Substitutions in a minibinder designed against a Bacteroidetes retropepsin-domain protein

A lone tryptophan, set in a helix, stands out at a site otherwise built from strands and loops. The site belongs to the target, a retropepsin domain-containing protein from Bacteroidetes bacterium RIFCSPLOWO2_12_FULL_37_12. All structures and binding effects described here were predicted by computer, not measured in a laboratory.

Target sequence: MKPVIPVKIISLNNTTSEVNAVFDTGSYYTIIRTDKLPPDTQIIKNHKTFRTANKQGGLTIFGETILIIQIGKKRVDDKVLVSAELGSEMLIGAKTMQSWDISIINTNGKTKINVAHDMRDPEITEVD

Starting binder, 63 residues: NEEEEDEESREELREKLANARRFLRLFKRRMRENGDDEERREAYEKYLRQIRNQIRSLRRQLQ

A model of the two together, with the target as the first chain:
């Protein structure tokens, strides 16, 4: 029942990849499989490898990065954990969904993703 | 034609610049949040220098 849609991932170096992302409220953090990172993505490695409690069998997390994630026409960003053991290509976790007000909408047996905010939206007006 | 190709290249550069500016803000936040992890702070500082260099280069190309 978890929605899966293609998303575009943009790295610090403006390299990109397209991955199938699972929207999974059972995962707090957003996680990407190592082989699905855009080329030359900067990863901040953990001093200690740790495991997450994840439905895909508990994952070793090697590090983290920051990615821009384009979902349809919307762009969001977040910290993304990196694991070689992830069964799917990418999980969009509850933290990212709460941060960007991303909703899973179930209508007539169909599941859709609504993204309420975009990182390009106007912020509170600043004095020039 | 060359004018059309030049404008497409400039649009690409503008998008890269916008992304770089967003990454600058995001990495600054992460560096503040990792105040007690020296190795992580050093990694974030390295990437912040890289992002600042990218922004300067992109701005120069757009002038």
């Amino acid at each position: 029942m978890k929605p899966v849609i293609p998303v575009k991932i943009i790295s610090l170096n403006n390299t990109t990849s397209e991955v199938n992302a699972v929207f999974d409220t059972g995962s707090y953090y957003t996680i990407i499989r190592t082989d699905k990172l855009p080329p030359d993505t900067q990863i901040i490695k953990n001093h200690k490898t740790f495991r997450t409690a994840n439905k895909q069998g508990g994952l070793t997390i090697f590090g983290e990065t920051i990615l821009i994630i384009q979902i349809g026409k919307k762009r969001v960003d977040d910290k993304v954990l990196v694991s070689a053991e992830l069964g799917s290509e990418m999980l969009i976790g509850a933290k990212t969904m709460q941060s960007w007000d991303i909703s899973i909408i179930n209508t007539n047996g169909k599941t859709k993703i609504n993204v309420a905010h975009d990182m390009r939206d106007p912020e509170i007006t600043e004095v020039d | 034609n060359e004018e059309e190709e030049d404008e497409e290249s400039r649009e690409e550069l503008r998008e890269k610049l916008a992304n770089a500016r967003r990454f600058l803000r995001l990495f600054k936040r992460r560096m503040r949040e990792n105040g007690d992890d020296e190795e992580r702070r050093e990694a974030y500082e390295k990437y912040l220098r890289q992002i600042r260099n990218q922004i300067r280069s992109l701005r120069r190309q757009l002038q």

The binder met the target with two helices. From the first, Phe23, Leu26 and Phe27 lay against the target's Ile66, with Phe23 also reaching Leu12 and Ile68. From the second, Tyr44 and Tyr47 covered the target's Ile44, and Arg40 formed a salt bridge with its Glu64. Each variant was made from, and compared with, the current lead, initially the starting design. All substitutions were in the binder.

1. Lys16→Ile/Asn19→Leu probably left the binder holding the target far less tightly. Lys16 had rested against the target's Asn14, which isoleucine only grazed. Leu19 touched the target's Ile10 and Asn14 but could not replace the hydrogen bond from Asn19 to Asn14, and the binder's Glu15 lost its salt bridge to target Arg75. This edge of the site appeared to suit polar partners.

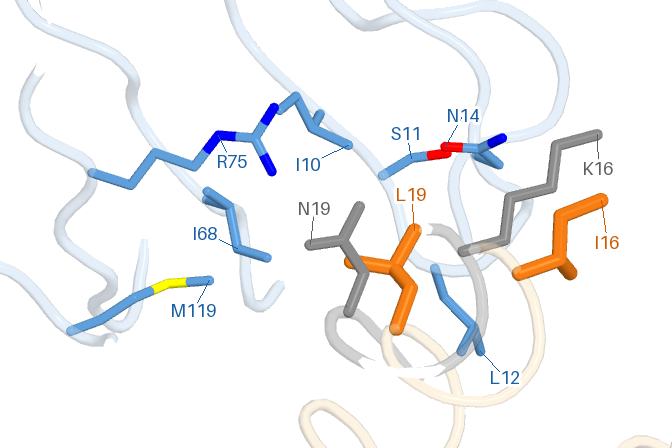
Lys16→Ile and Asn19→Leu near target Ile10, Asn14 and Arg75, with old side chains in gray, new ones in orange and target residues in blue. Dashes in these pictures mark polar contacts in a single prediction; a bond that most other predictions lack is treated as absent in the text.

2. With Phe23→Ile/Tyr44→Val, binding dropped steeply, according to the model. The Phe23 ring had spanned the target's Ser11, Leu12, Ile66, Leu67 and Ile68, whereas isoleucine reached only Leu12. Val44 still touched target Ile44 but lacked the hydroxyl that had bonded to target Glu64. The binder shifted, plausibly because both replacements were too short.

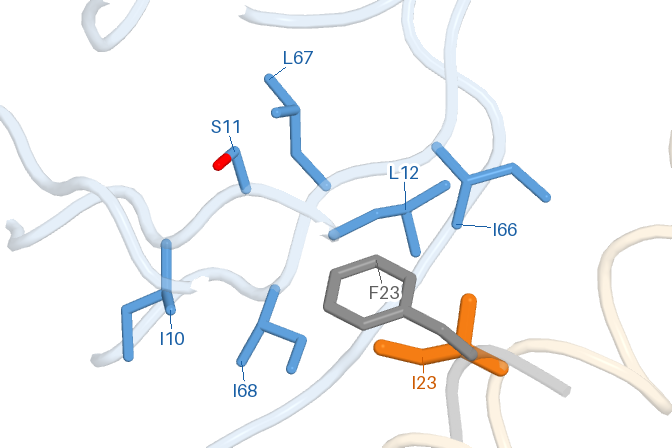
Phe23→Ile beside target Ser11, Leu12, Ile66, Leu67 and Ile68.

3. The Glu15→Arg/Lys16→Tyr change decreased the predicted affinity. Tyr16 kept the contact with the target's Asn14, but Arg15 hardly met target Arg75, with which glutamate had formed a salt bridge. Replacing that attraction with a like charge was the likelier cost.

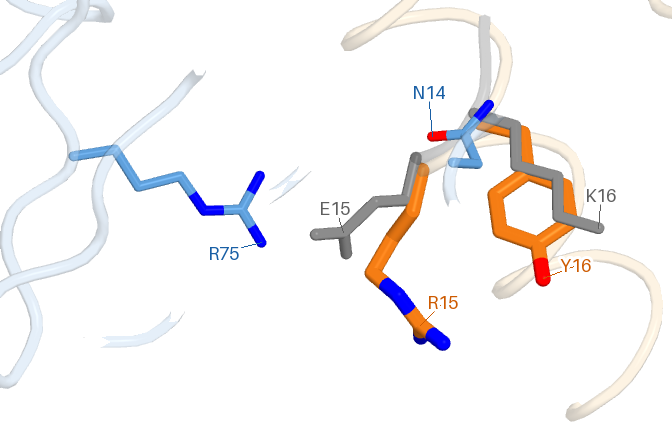
Glu15→Arg and Lys16→Tyr with target Asn14 and Arg75.

4. For Arg40→Lys/Tyr47→Leu, computed affinity improved. Lys40 gave up a hydrogen bond to the target's Asn46 but kept the salt bridge to Glu64 and lay against that residue. Leu47 touched the target's Gln42 and Ile44, as tyrosine had. Elsewhere, the binder's Phe27 gained contact with target Leu12, Tyr44 reached target Ile66, and Gln50 hydrogen-bonded to target Gln42, although Phe23 lost target Leu67. The smaller side chains may have let their neighbors settle closer. This variant became the current lead.

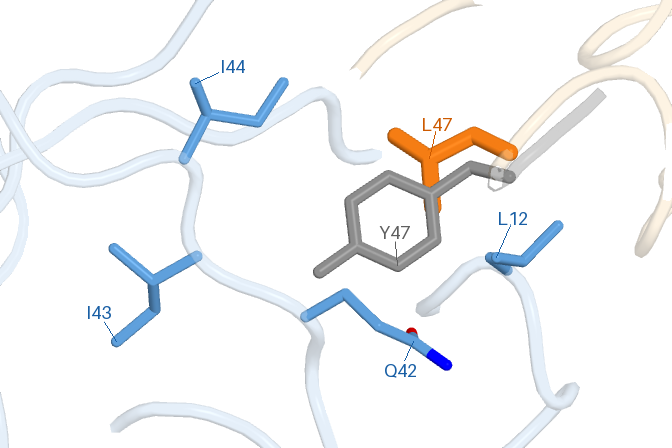
Tyr47→Leu among target Leu12, Gln42, Ile43 and Ile44.

5. Introducing Glu15→Ala/Arg22→Phe greatly lowered the modelled affinity. In the current lead, Glu15 paired with the target's Arg75 and Arg22 with its Asp77. Ala15 made no lasting contact, and Phe22 lay against target Met119 and Arg120. The added nonpolar surface apparently could not offset the loss of these salt bridges.

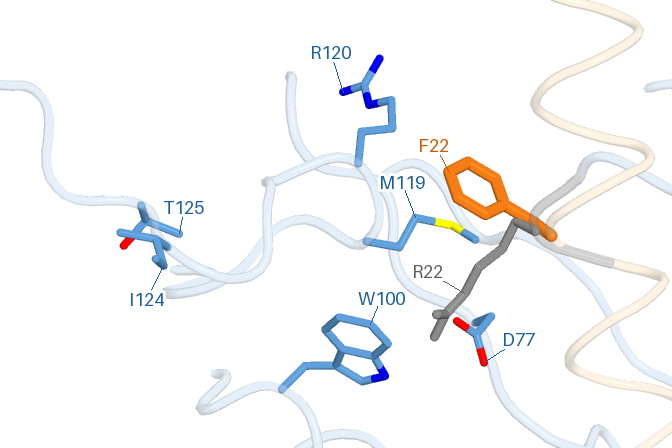
Arg22→Phe near target Asp77, Trp100, Met119 and Arg120.

6. Lys40→His/Leu47→Glu was expected to leave binding much weaker. His40 touched the target's Ile44 instead of forming a salt bridge with Glu64, while Glu47 kept target Gln42 but lost Ile44. The contacts recently gained by the binder's Tyr44 and Gln50 also disappeared. Histidine is mostly uncharged at neutral pH and glutamate is a poor partner for isoleucine, so either could have contributed.

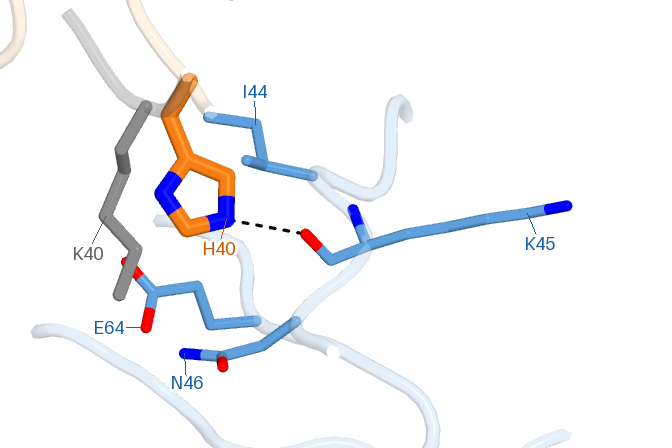
Lys40→His near target Ile44, Lys45, Asn46 and Glu64.

7. With Phe27→Arg/Arg29→Leu, predicted binding fell sharply. Phe27 had covered the target's Leu12 and Ile66, but arginine found no stable partner. Leu29 reached target Ile66, whereas Arg29 had only brushed target Asp128. That gain seemingly did not make up for putting a charge in place of a hydrophobic contact.

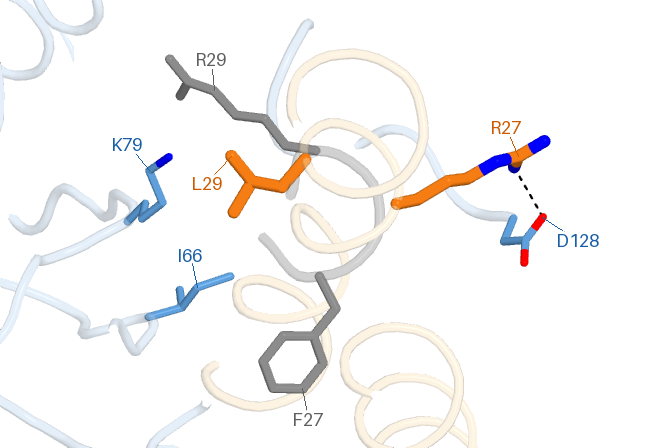
Phe27→Arg and Arg29→Leu near target Ile66, Lys79 and Asp128, with the old binder superimposed on the new pose.

8. The Lys16→Arg/Phe23→Leu change greatly decreased the computed affinity. Lys16 had touched the target's Asn14, and Phe23 its Ser11, Leu12, Ile66 and Ile68. The variant could not be placed reliably on the target, so there were no new contacts to explain the result.

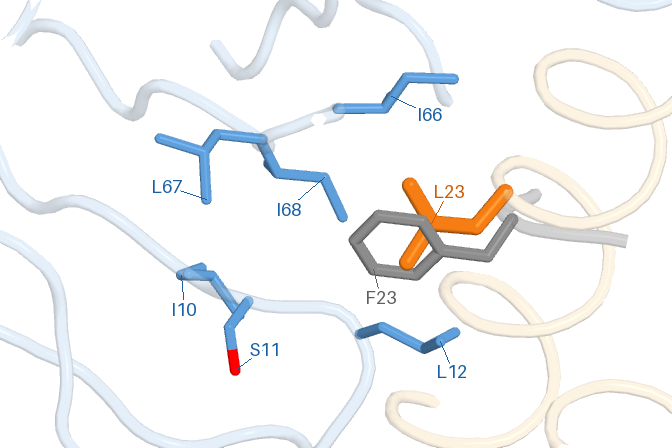
Phe23→Leu with target Ser11, Leu12, Ile66 and Ile68.

9. For Leu26→Phe/Leu47→Lys, predicted affinity worsened greatly. Leu26 had lain against the target's Ile66 and Asp77, and Leu47 against its Gln42 and Ile44. Again the binding position was too uncertain to interpret. Crowding by the ring or a charge beside target Ile44 remained possible causes.

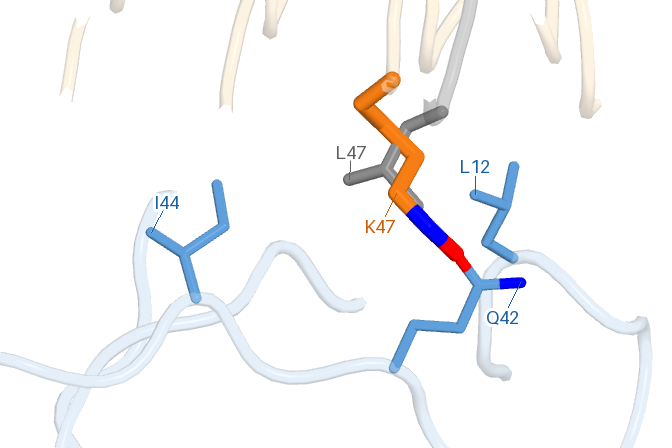
Leu47→Lys near target Leu12, Gln42 and Ile44.

10. Introducing Ala18→Glu/Phe27→Leu raised the predicted affinity. Ala18 had made no lasting contact, and Glu18 only skirted the target's Arg75 and Arg120, though its charge complemented them. Leu27 kept target Ile66 but released Leu12. The binder shifted, bringing its Arg22 against target Ile68 and Arg75, with a hydrogen bond to the Arg75 backbone. This seating may have outweighed lost contacts, including those of Tyr44 with target Ile66 and Leu47 with target Ile44. Both substitutions were carried forward in the new lead.

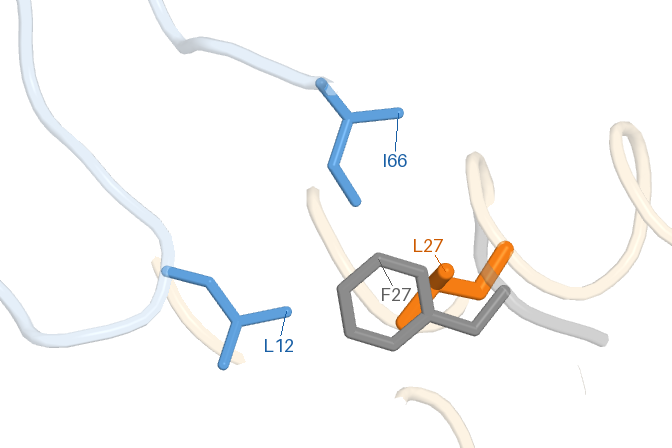
Phe27→Leu beside target Leu12 and Ile66.

11. Arg25→Tyr/Leu26→His probably left the binder holding less tightly. Arg25 had hydrogen-bonded to the backbone of the target's Pro122, whereas tyrosine had no consistent partner. His26 retained leucine's contacts with target Ile66, Asp77 and Asp78 and added a hydrogen bond to Asp77. However, the binder moved and its Arg22 left target Ile68 and Arg75, suggesting that the new bond was worth less than the arginine contacts.

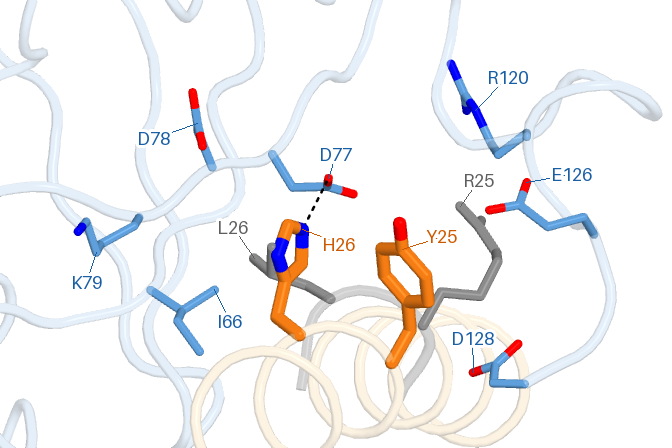
Arg25→Tyr and Leu26→His near target Ile66, Asp77, Asp78 and Arg120.

12. With Glu3→Met/Arg21→Tyr, binding held about steady in the model. Position 3 made no lasting contact with either side chain. Tyr21 reached the target's Ile124, where arginine had lacked a partner, and the binder's Arg25 gained a salt bridge to target Asp77. These additions brought no clear benefit, and the current lead was kept.

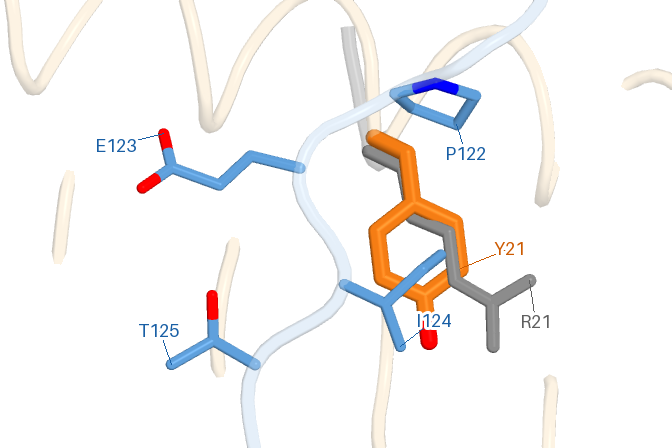
Arg21→Tyr beside target Pro122, Glu123, Ile124 and Thr125.

13. The Glu3→Met/Arg30→His change decreased the expected affinity. Arg30 had touched the target's Ile66 and Lys79, despite sharing a positive charge with the latter. Histidine removed that like-charge pairing but no longer reached Ile66. Because Met3 again made no lasting contact and had been tolerated in the previous variant, the shorter side chain at position 30 was the more likely cause.

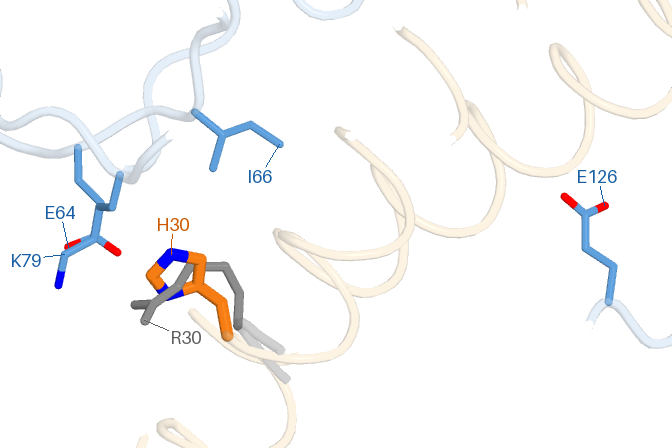
Arg30→His near target Glu64, Ile66 and Lys79.

14. For Phe23→Trp/Arg29→Trp, modelled affinity worsened substantially. Trp23 kept all of phenylalanine's partners and hydrogen-bonded to the backbone of the target's Ser11. Trp29 met target Val127, whereas arginine had only grazed Thr125. Yet the binder shifted, separating its Lys16 from target Asn14 and its Asn19 and Arg22 from target Ile68. The larger rings may have displaced the first helix, a cost that new salt bridges from Arg30 to target Asp77 and Asp78 did not appear to repay.

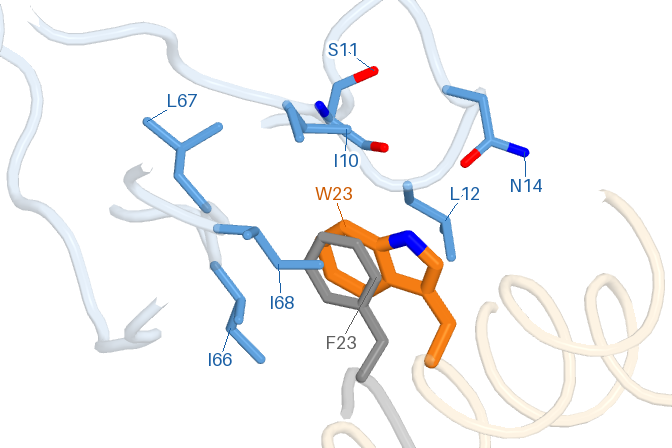
Phe23→Trp among target Ser11, Leu12, Ile66, Leu67 and Ile68.

15. Introducing Phe23→Leu/Glu33→Arg lowered the computed affinity. Position 33 had no stable partner before or after. Leu23 still met the target's Leu12, Ile66, Leu67 and Ile68 but lost Ser11. As in variant 8, leucine may have filled this space less completely than phenylalanine, although an effect of the charge reversal could not be excluded.

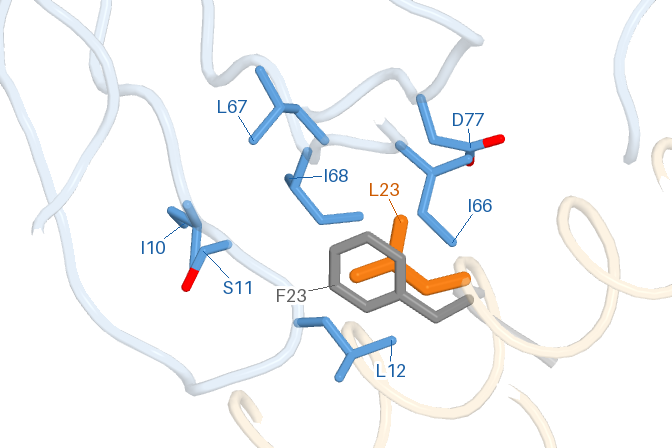
Phe23→Leu with target Ser11, Leu12, Ile66, Leu67 and Ile68.

16. Arg22→Glu/Gln50→Lys was predicted to leave the binder less tightly attached. Arg22 had formed a salt bridge with the target's Asp77 and hydrogen bonds to the backbone of its Arg75 and Met119. Glutamate lost these bonds and placed a negative charge beside Asp77, a likely source of repulsion. Lys50 kept target Leu12 and the hydrogen bond to Asn13, but not the one to Gln42.

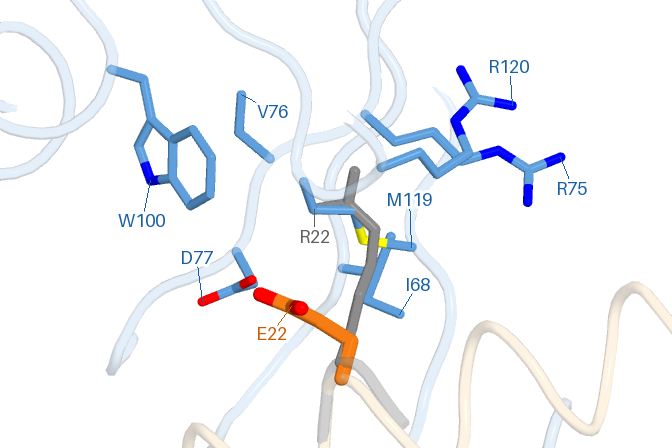
Arg22→Glu near target Ile68, Arg75, Asp77 and Met119.

17. With Glu39→Lys/Ile51→Val, predicted binding was essentially unchanged. Lys39 hydrogen-bonded to the target's His47, as glutamate had, and also lay against it. Val51 preserved isoleucine's contact with target Leu12. Both positions seemed tolerant of these replacements, and the current lead was retained.

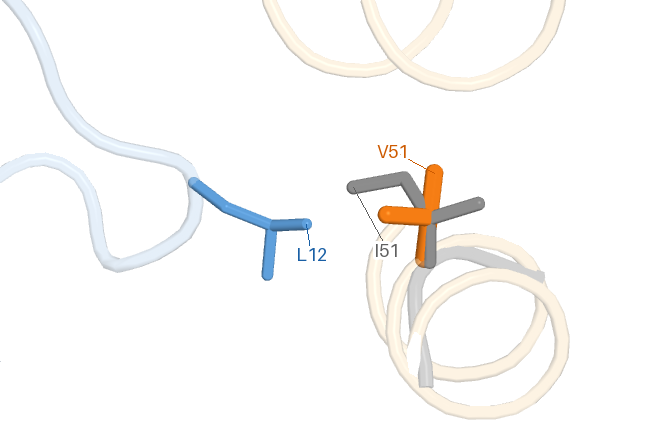
Ile51→Val beside target Leu12.

The best design overall was variant 10, which carried Ala18→Glu/Phe27→Leu/Arg40→Lys/Tyr47→Leu. Its interface was modelled with confidence, and it was predicted to bind far better than the starting design.

Final binder: NEEEEDEESREELREKLENARRFLRLLKRRMRENGDDEEKREAYEKLLRQIRNQIRSLRRQLQ

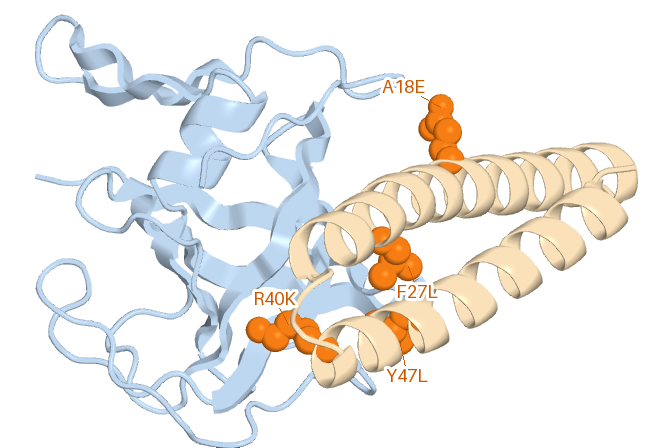
The final complex, with the target in pale blue, the binder in pale orange and side chains that differ from the start as orange spheres.

Because substitutions came in pairs, the preferences at individual positions remain inferences. The predictions favored a closely fitted hydrophobic center over the target's Leu12, Ile66 and Ile68. Phenylalanine suited binder position 23, where every variant with a smaller or larger side chain fared worse. Leucine suited positions 26 and 27 against target Ile66, and position 47 between target Leu12 and Gln42. Tyr44 supplied both a ring for target Ile44 and a hydroxyl for target Glu64.

Around this center, the predictions favored complementary charges and hydrogen bonds: the binder's Glu15 opposite target Arg75, Arg22 opposite target Asp77 and nearby backbone, and Lys40 opposite target Glu64. They also supported keeping Lys16 near target Asn14, a polar Asn19, Arg25 at target Pro122, a long Arg30 reaching target Ile66, and Gln50 bridging target Asn13 and Gln42. Positions 3, 21, 39 and 51 tolerated the replacements tried. The changes to avoid, on these predictions, were charged side chains at positions 27 and 47, loss of the salt bridges at 15, 22 and 40, and added bulk at 23 or 26, even where it offered a new hydrogen bond.